The target is an HTH marR-type domain-containing protein.

Target sequence: MHLLCKEMNTAFEAQLKTSFTKVEILYHIHHRQELSQLELQHLLVLDGAAVTRHLKRLEEEGLIIRGKKEQDKRVTYIRLTESGIRELQVLSEQRQAFQDKLLREFADEEIVSLTNVLQRMSTNVKNM

Starting minibinder sequence: PTPEERAAARMAQLLDEFERRLAEATTNAQIIAVNERYIRLADESPDLSPAQKALLRLIMNALAVIAQLRYRDRLFDGN

Nothing here has been assayed: all structures and all effects on binding are a model's predictions.

## Step 1: Positions 43, 63 and 76

The starting binder, the first incumbent, receives Asp43Asn, Leu63Phe and Phe76Pro, and the variant ranks far worse. In the binder's third helix, Phe76 lies among target residues Phe12, Val23, Tyr27, Ser92 and Arg95, whereas proline meets only the target's His31. Binder position 63 extends its reach, and position 43 stays marginal. Losing the aromatic ring is the likeliest cause, although the substitutions are not separated here.

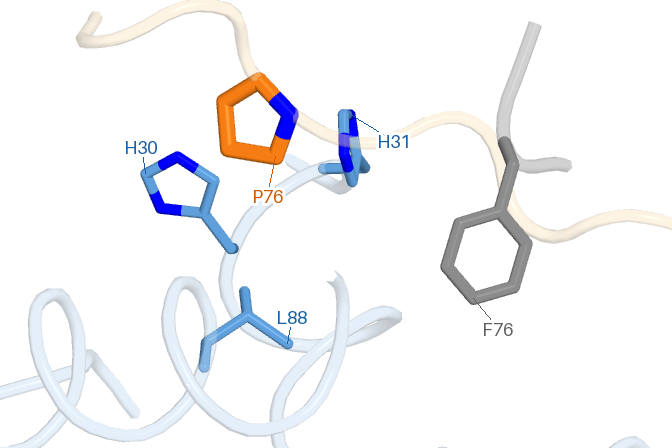
Phe76Pro, with the old side chain (gray) overlaid on the new pose, the new side chain in orange, and target His30, His31 and Leu88 in blue. Each close-up shows one of several predicted models, with close polar atoms joined by dashes; only those that persist from model to model count as bonds in the text.

## Step 2: Position 75

Leu75Phe is predicted to diminish binding greatly. The leucine, in helix 3, rests against target Phe20, Glu24 and Tyr27 and makes a backbone hydrogen bond to target His31. Phenylalanine loses that bond and lies instead against target Val23, Tyr27 and Arg95, suggesting that the ring cannot fit where leucine sits.

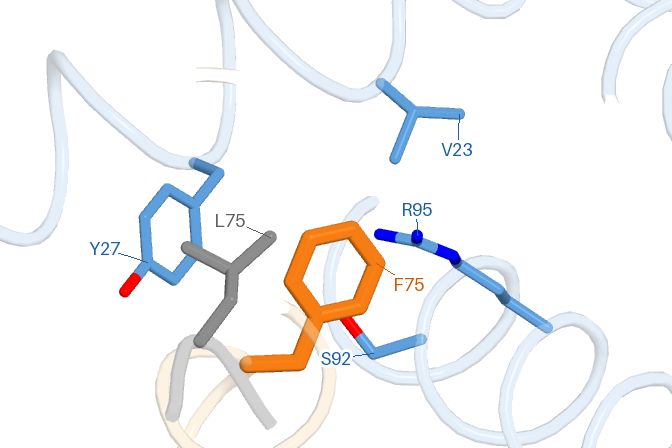
Leu75Phe near target Val23, Tyr27 and Arg95, with the old binder overlaid on the new pose.

## Step 3: Positions 35, 69 and 75

With Asn35Gln, Leu69Ile and Leu75Met, the modelled interface deteriorates sharply. Binder Gln35 adds contact with target Leu3, and position 69 trades target Met8 for Leu103. Methionine at 75, like phenylalanine, gives up target Phe20, Glu24 and His31. This hints that leucine's shape matters, but any of the substitutions could contribute.

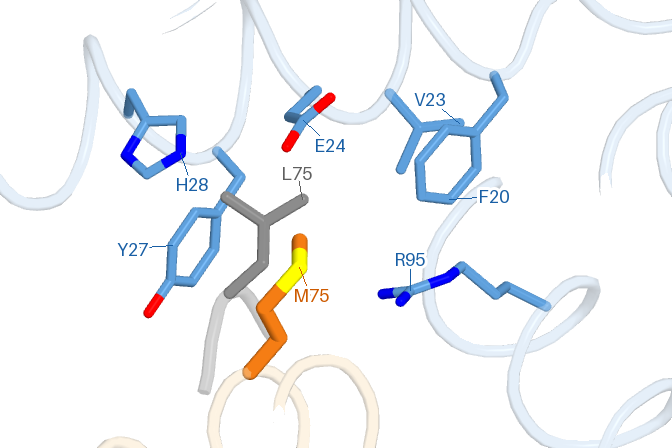
Leu75Met among target Phe20, Glu24, Tyr27 and Arg95.

## Step 4: Position 43

Asp43Ser ranks about level with the incumbent, which is retained. The aspartate, in helix 2, only grazes target Met1, and serine makes no lasting contact, so there appears to be little at stake.

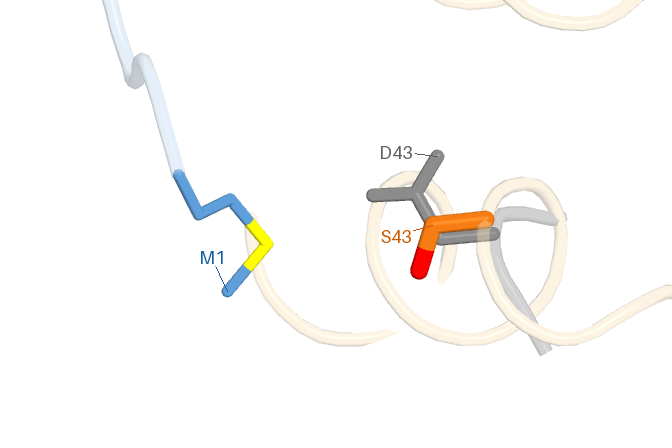
Asp43Ser near target Met1.

## Step 5: Position 71

Tyr71Met underperforms badly in silico. From helix 3, the tyrosine leans on target Phe20 and Glu24 and hydrogen-bonds to the glutamate. Methionine keeps none of these contacts. A ring bearing a hydroxyl seems well matched to this pairing of a nonpolar and an acidic residue.

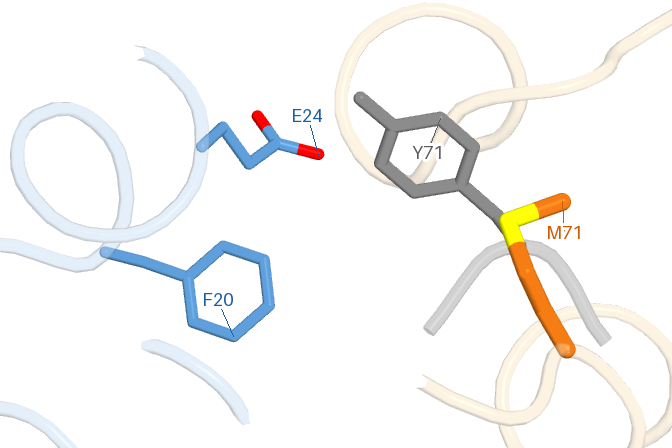
Tyr71Met beside target Phe20 and Glu24.

## Step 6: Position 43

Asp43Glu leaves predicted binding essentially unchanged and is not kept. Despite its longer reach, glutamate finds no stable partner on the target, which supports the view that this position is peripheral.

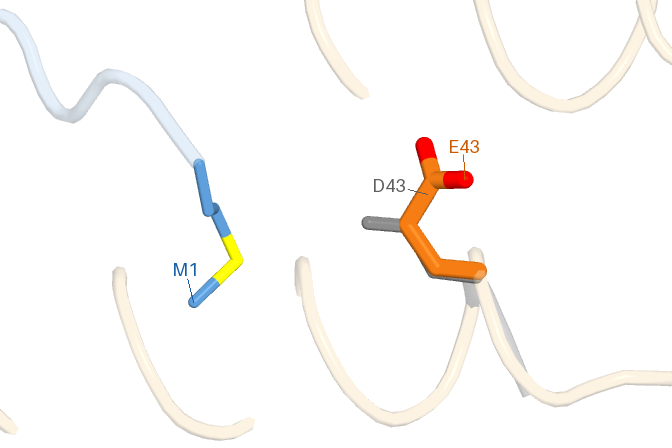
Asp43Glu near target Met1.

## Step 7: Position 66

Ile66Val performs on a par with the incumbent in silico, so isoleucine stays. Shortening this helix 3 side chain reduces its contact with target Thr115 to a light touch, apparently at little cost.

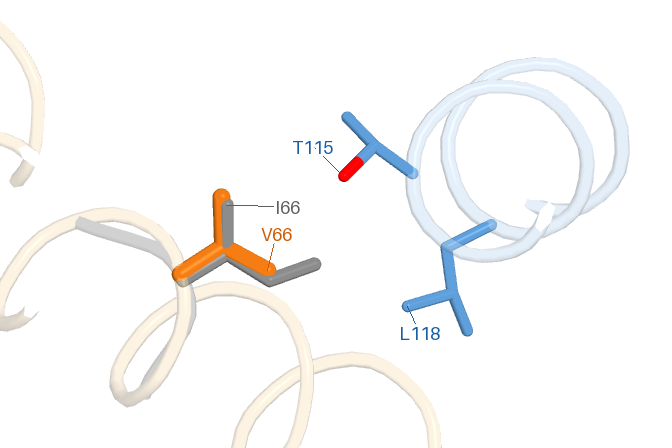
Ile66Val with target Thr115 and Leu118.

## Step 8: Position 68

Gln68Val ranks far worse. The glutamine, in helix 3, contacts target Cys5 and Met8 and hydrogen-bonds to the Cys5 backbone. Of these, valine retains only the Met8 contact. It is shorter and has no amide to offer the main chain, which probably explains the loss.

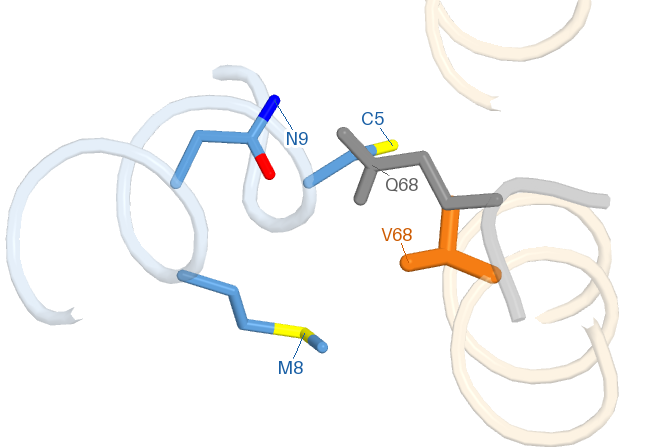
Gln68Val beside target Cys5, Met8 and Asn9.

## Step 9: Position 68

Gln68Ile is predicted to diminish binding, though less severely than valine. Isoleucine likewise touches target Met8 and loses Cys5. Its extra carbon may recover some packing, but neither nonpolar residue can replace the hydrogen bond.

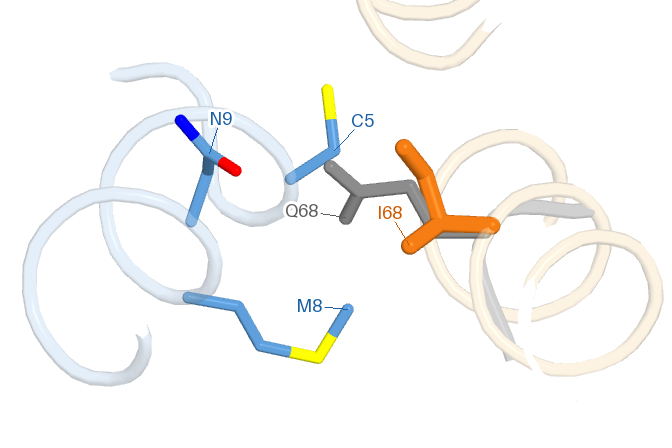
Gln68Ile beside target Cys5, Met8 and Asn9.

## Step 10: Positions 19, 76 and 78

Together, Glu19Asn, Phe76Glu and Gly78His underperform by a wide margin in silico. The variant cannot be placed reliably on the target, so its contacts are unknown. In the incumbent, binder Glu19 hydrogen-bonds to target Ser122 and forms a salt bridge with target Lys126, while binder Gly78 is marginal. Removing that charge and the ring at 76 could both hurt.

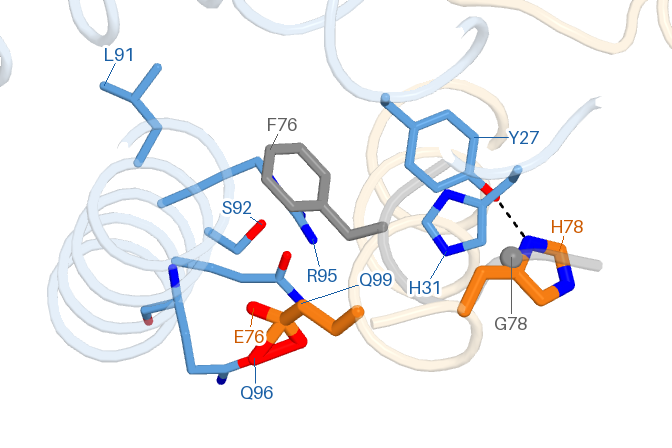
Phe76Glu and Gly78His with target residues including Tyr27, His31 and Arg95.

## Step 11: Position 59

With Ile59Glu, the modelled interface deteriorates. This helix 3 position keeps its contact with target Met121 and even gains a hydrogen bond to the backbone of target Ser122, so the contacts alone do not explain the result. Placing a charge against methionine may cost more than the bond returns.

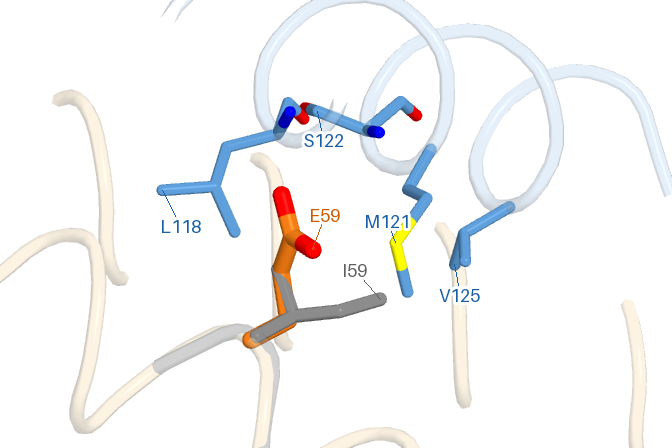
Ile59Glu among target Leu118, Met121, Ser122 and Val125.

## Step 12: Position 76

Phe76Arg ranks far worse. No trustworthy binding pose emerges, but this single substitution shows the importance of position 76. Arginine would bring positive charge to a largely nonpolar site next to target Arg95. The poor results of the variants with proline, glutamate and arginine all fit a need for a large hydrophobic group.

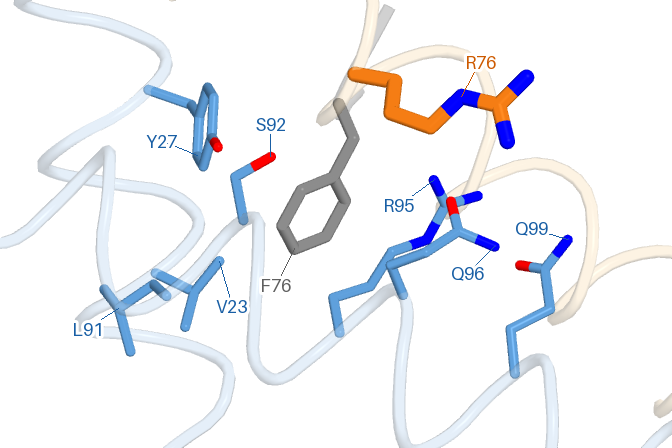
Phe76Arg overlaid on the incumbent's pose, near target Val23, Tyr27, Ser92 and Arg95.

## Step 13: Position 62

Ala62Gly ranks better, and the variant becomes the incumbent. In helix 3, alanine sits against target Leu118, which glycine only brushes. Elsewhere, binder Thr27 and Gln30 reach target Val45 and binder Leu75 reaches target His28, while the losses include the salt bridge from binder Asp73 to target Arg95. Glycine usually destabilizes a helix, but removing the methyl group may let the binder settle more favorably.

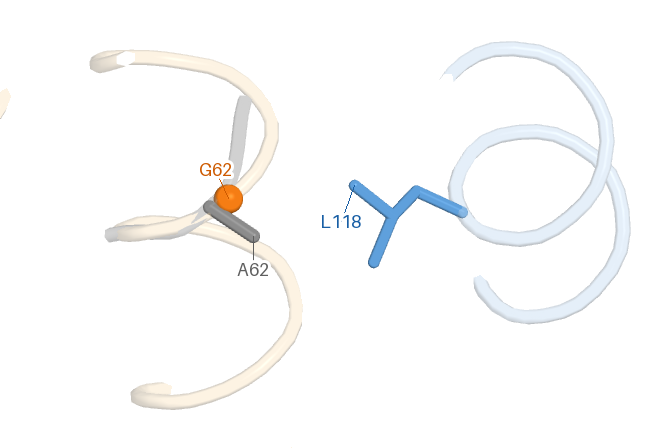
Ala62Gly opposite target Leu118.

## Step 14: Position 35

Asn35Trp is predicted to diminish binding sharply. The asparagine, in helix 2, touches target Cys5, and tryptophan spreads across target Leu3, Cys5 and Lys6. Meanwhile binder Ile32 loses target Cys5, and binder Thr27 slips from target Leu44 and Val45 to Leu43. The bulky ring seems to gain its contacts by displacing its neighbors.

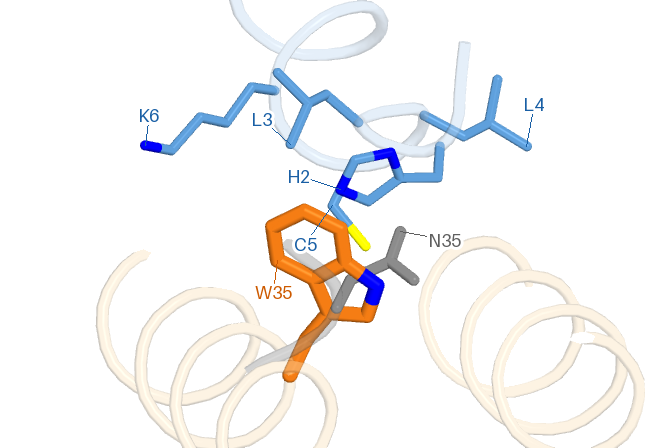
Asn35Trp along target residues His2 to Lys6.

## Step 15: Positions 16, 57 and 72

The combination of Asp16Asn, Arg57Trp and Arg72Trp outperforms the incumbent in silico and is carried forward. In helix 3, Arg57 has no lasting partner, whereas Trp57 lies against target His2 and Leu4 and hydrogen-bonds to the His2 backbone. Binder Trp72 keeps arginine's contacts with target Met8, Phe12 and Phe20 and adds Phe98. In helix 1, position 16 exchanges a salt bridge with target Lys126 for a hydrogen bond. The tryptophans plausibly help by covering nonpolar surface, but no substitution can be credited alone.

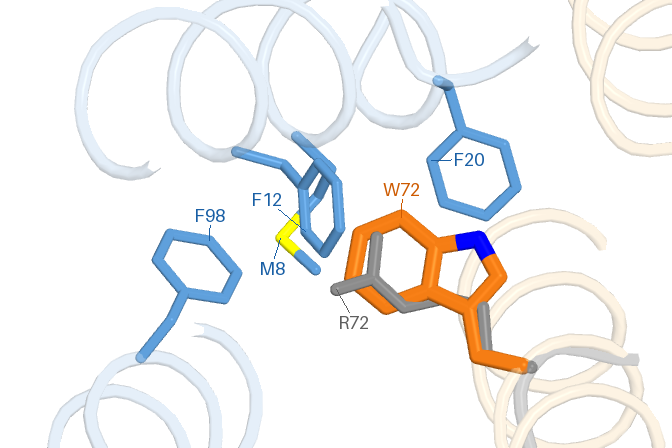
Arg72Trp among target Met8, Phe12, Phe20 and Phe98.

## Step 16: Positions 11, 36 and 70

A variant carrying Met11Phe, Glu36Asp and Arg70Lys ranks worse. Binder positions 11 and 36 still meet target Val125 and Leu3, respectively, and position 70 loses a faint contact with target Thr115. Binder Leu15 and Leu55 both lose target Val125, so the new ring may crowd them out, although the cause is not isolated.

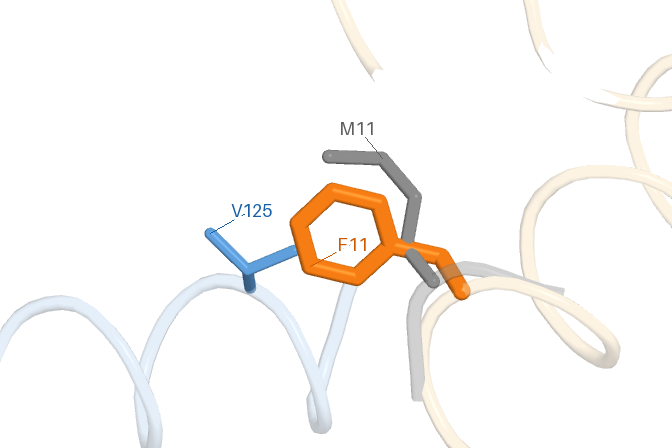
Met11Phe against target Val125.

## Step 17: Position 30

Gln30Met makes no appreciable difference to predicted binding, and the incumbent stands. Either side chain reaches from helix 2 to target Val45, and making this contact more hydrophobic brings no evident benefit.

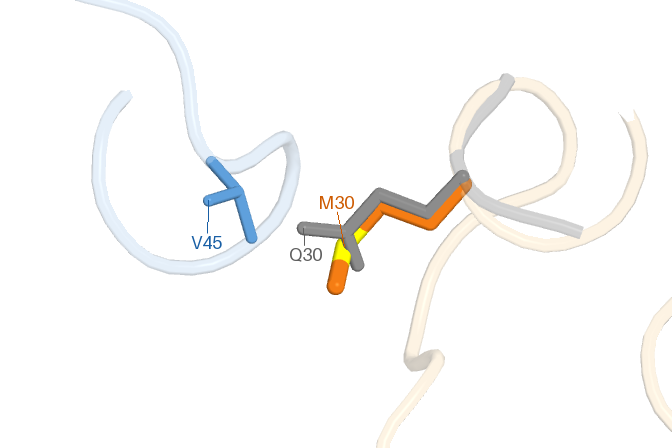
Gln30Met beside target Val45.

## Step 18: Position 35

With Asn35Tyr, the modelled interface deteriorates markedly. In the current incumbent, the asparagine hydrogen-bonds to the backbone of target Cys5. Tyrosine bonds to the backbone of target His2 instead, and binder Asn61 and Val65 lose their packing against target Leu4 and Cys5, respectively. As with tryptophan, a large ring appears to disturb a close fit.

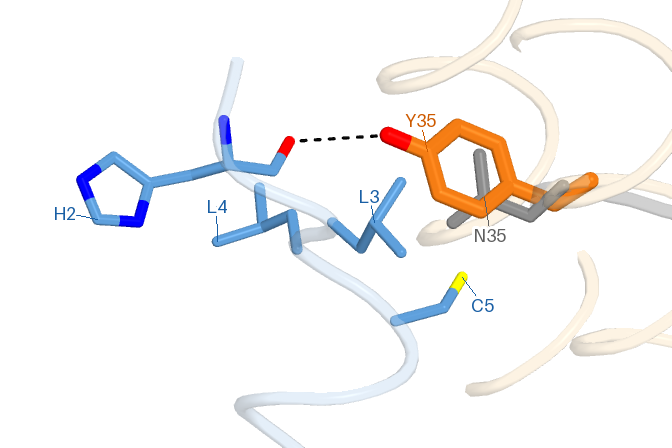
Asn35Tyr along target residues His2 to Cys5.

## Step 19: Position 39

Ile39Thr is predicted to boost binding and is kept. Both side chains, in helix 2, contact target Met1 and Leu3, so the local contacts offer no clear explanation. Farther away, binder Val65 and Leu69 engage target Met8 and Leu102, respectively, and binder Arg70 hydrogen-bonds to target Thr115, while some contacts with the target's N-terminus lapse. The smaller residue may permit a subtle repositioning.

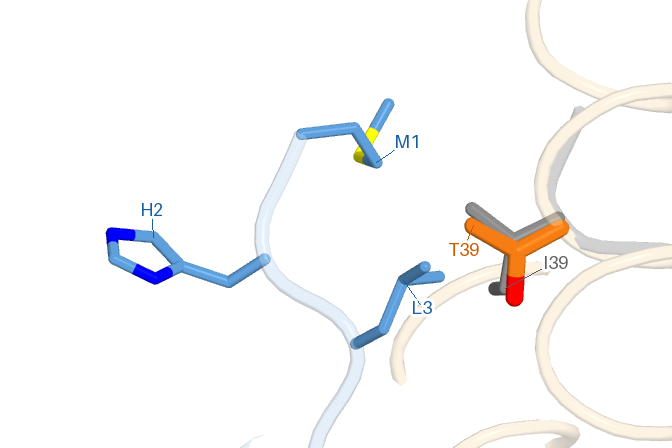
Ile39Thr beside target Met1, His2 and Leu3.

## The resulting design

The best design overall carries Asp16Asn, Ile39Thr, Arg57Trp, Ala62Gly and Arg72Trp. It ranks far better than the start, and its interface is predicted with confidence.

Final sequence: PTPEERAAARMAQLLNEFERRLAEATTNAQIIAVNERYTRLADESPDLSPAQKALLWLIMNGLAVIAQLRYWDRLFDGN

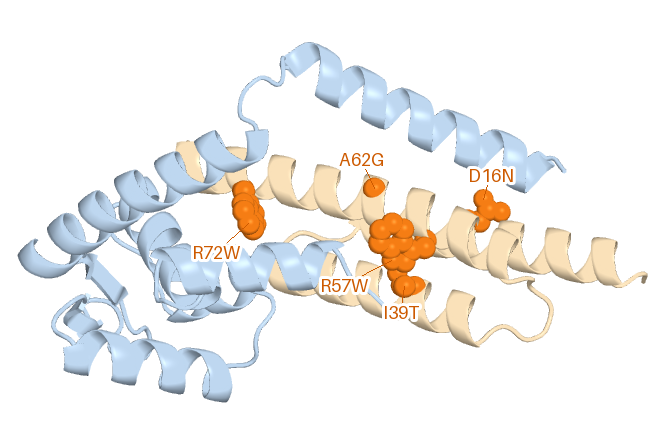
The final complex, with the target in pale blue, the binder in pale orange and the substituted side chains as orange spheres.

The predictions favor large hydrophobic side chains near the end of the binder's third helix, facing target Phe12, Phe20 and Tyr27. Binder Tyr71 supplies both a ring and a hydrogen bond to target Glu24, position 75 prefers leucine, and position 76 prefers phenylalanine. Tryptophans at 57 and 72 are favored as part of a set with Asn16.

Along the target's N-terminal segment, the predictions favor amides that can bond to the backbone of target Cys5, namely binder Asn35 and Gln68. Smaller residues are preferred at binder positions 39 (threonine) and 62 (glycine), whereas positions 30, 43 and 66 tolerate the substitutions tried.

The changes to avoid in the binder, on these predictions, are bulky rings at 35 or 75, branched nonpolar residues at 68, a negative charge at 59, and loss of the ring at 71 or 76. A new contact should always be weighed against those it displaces.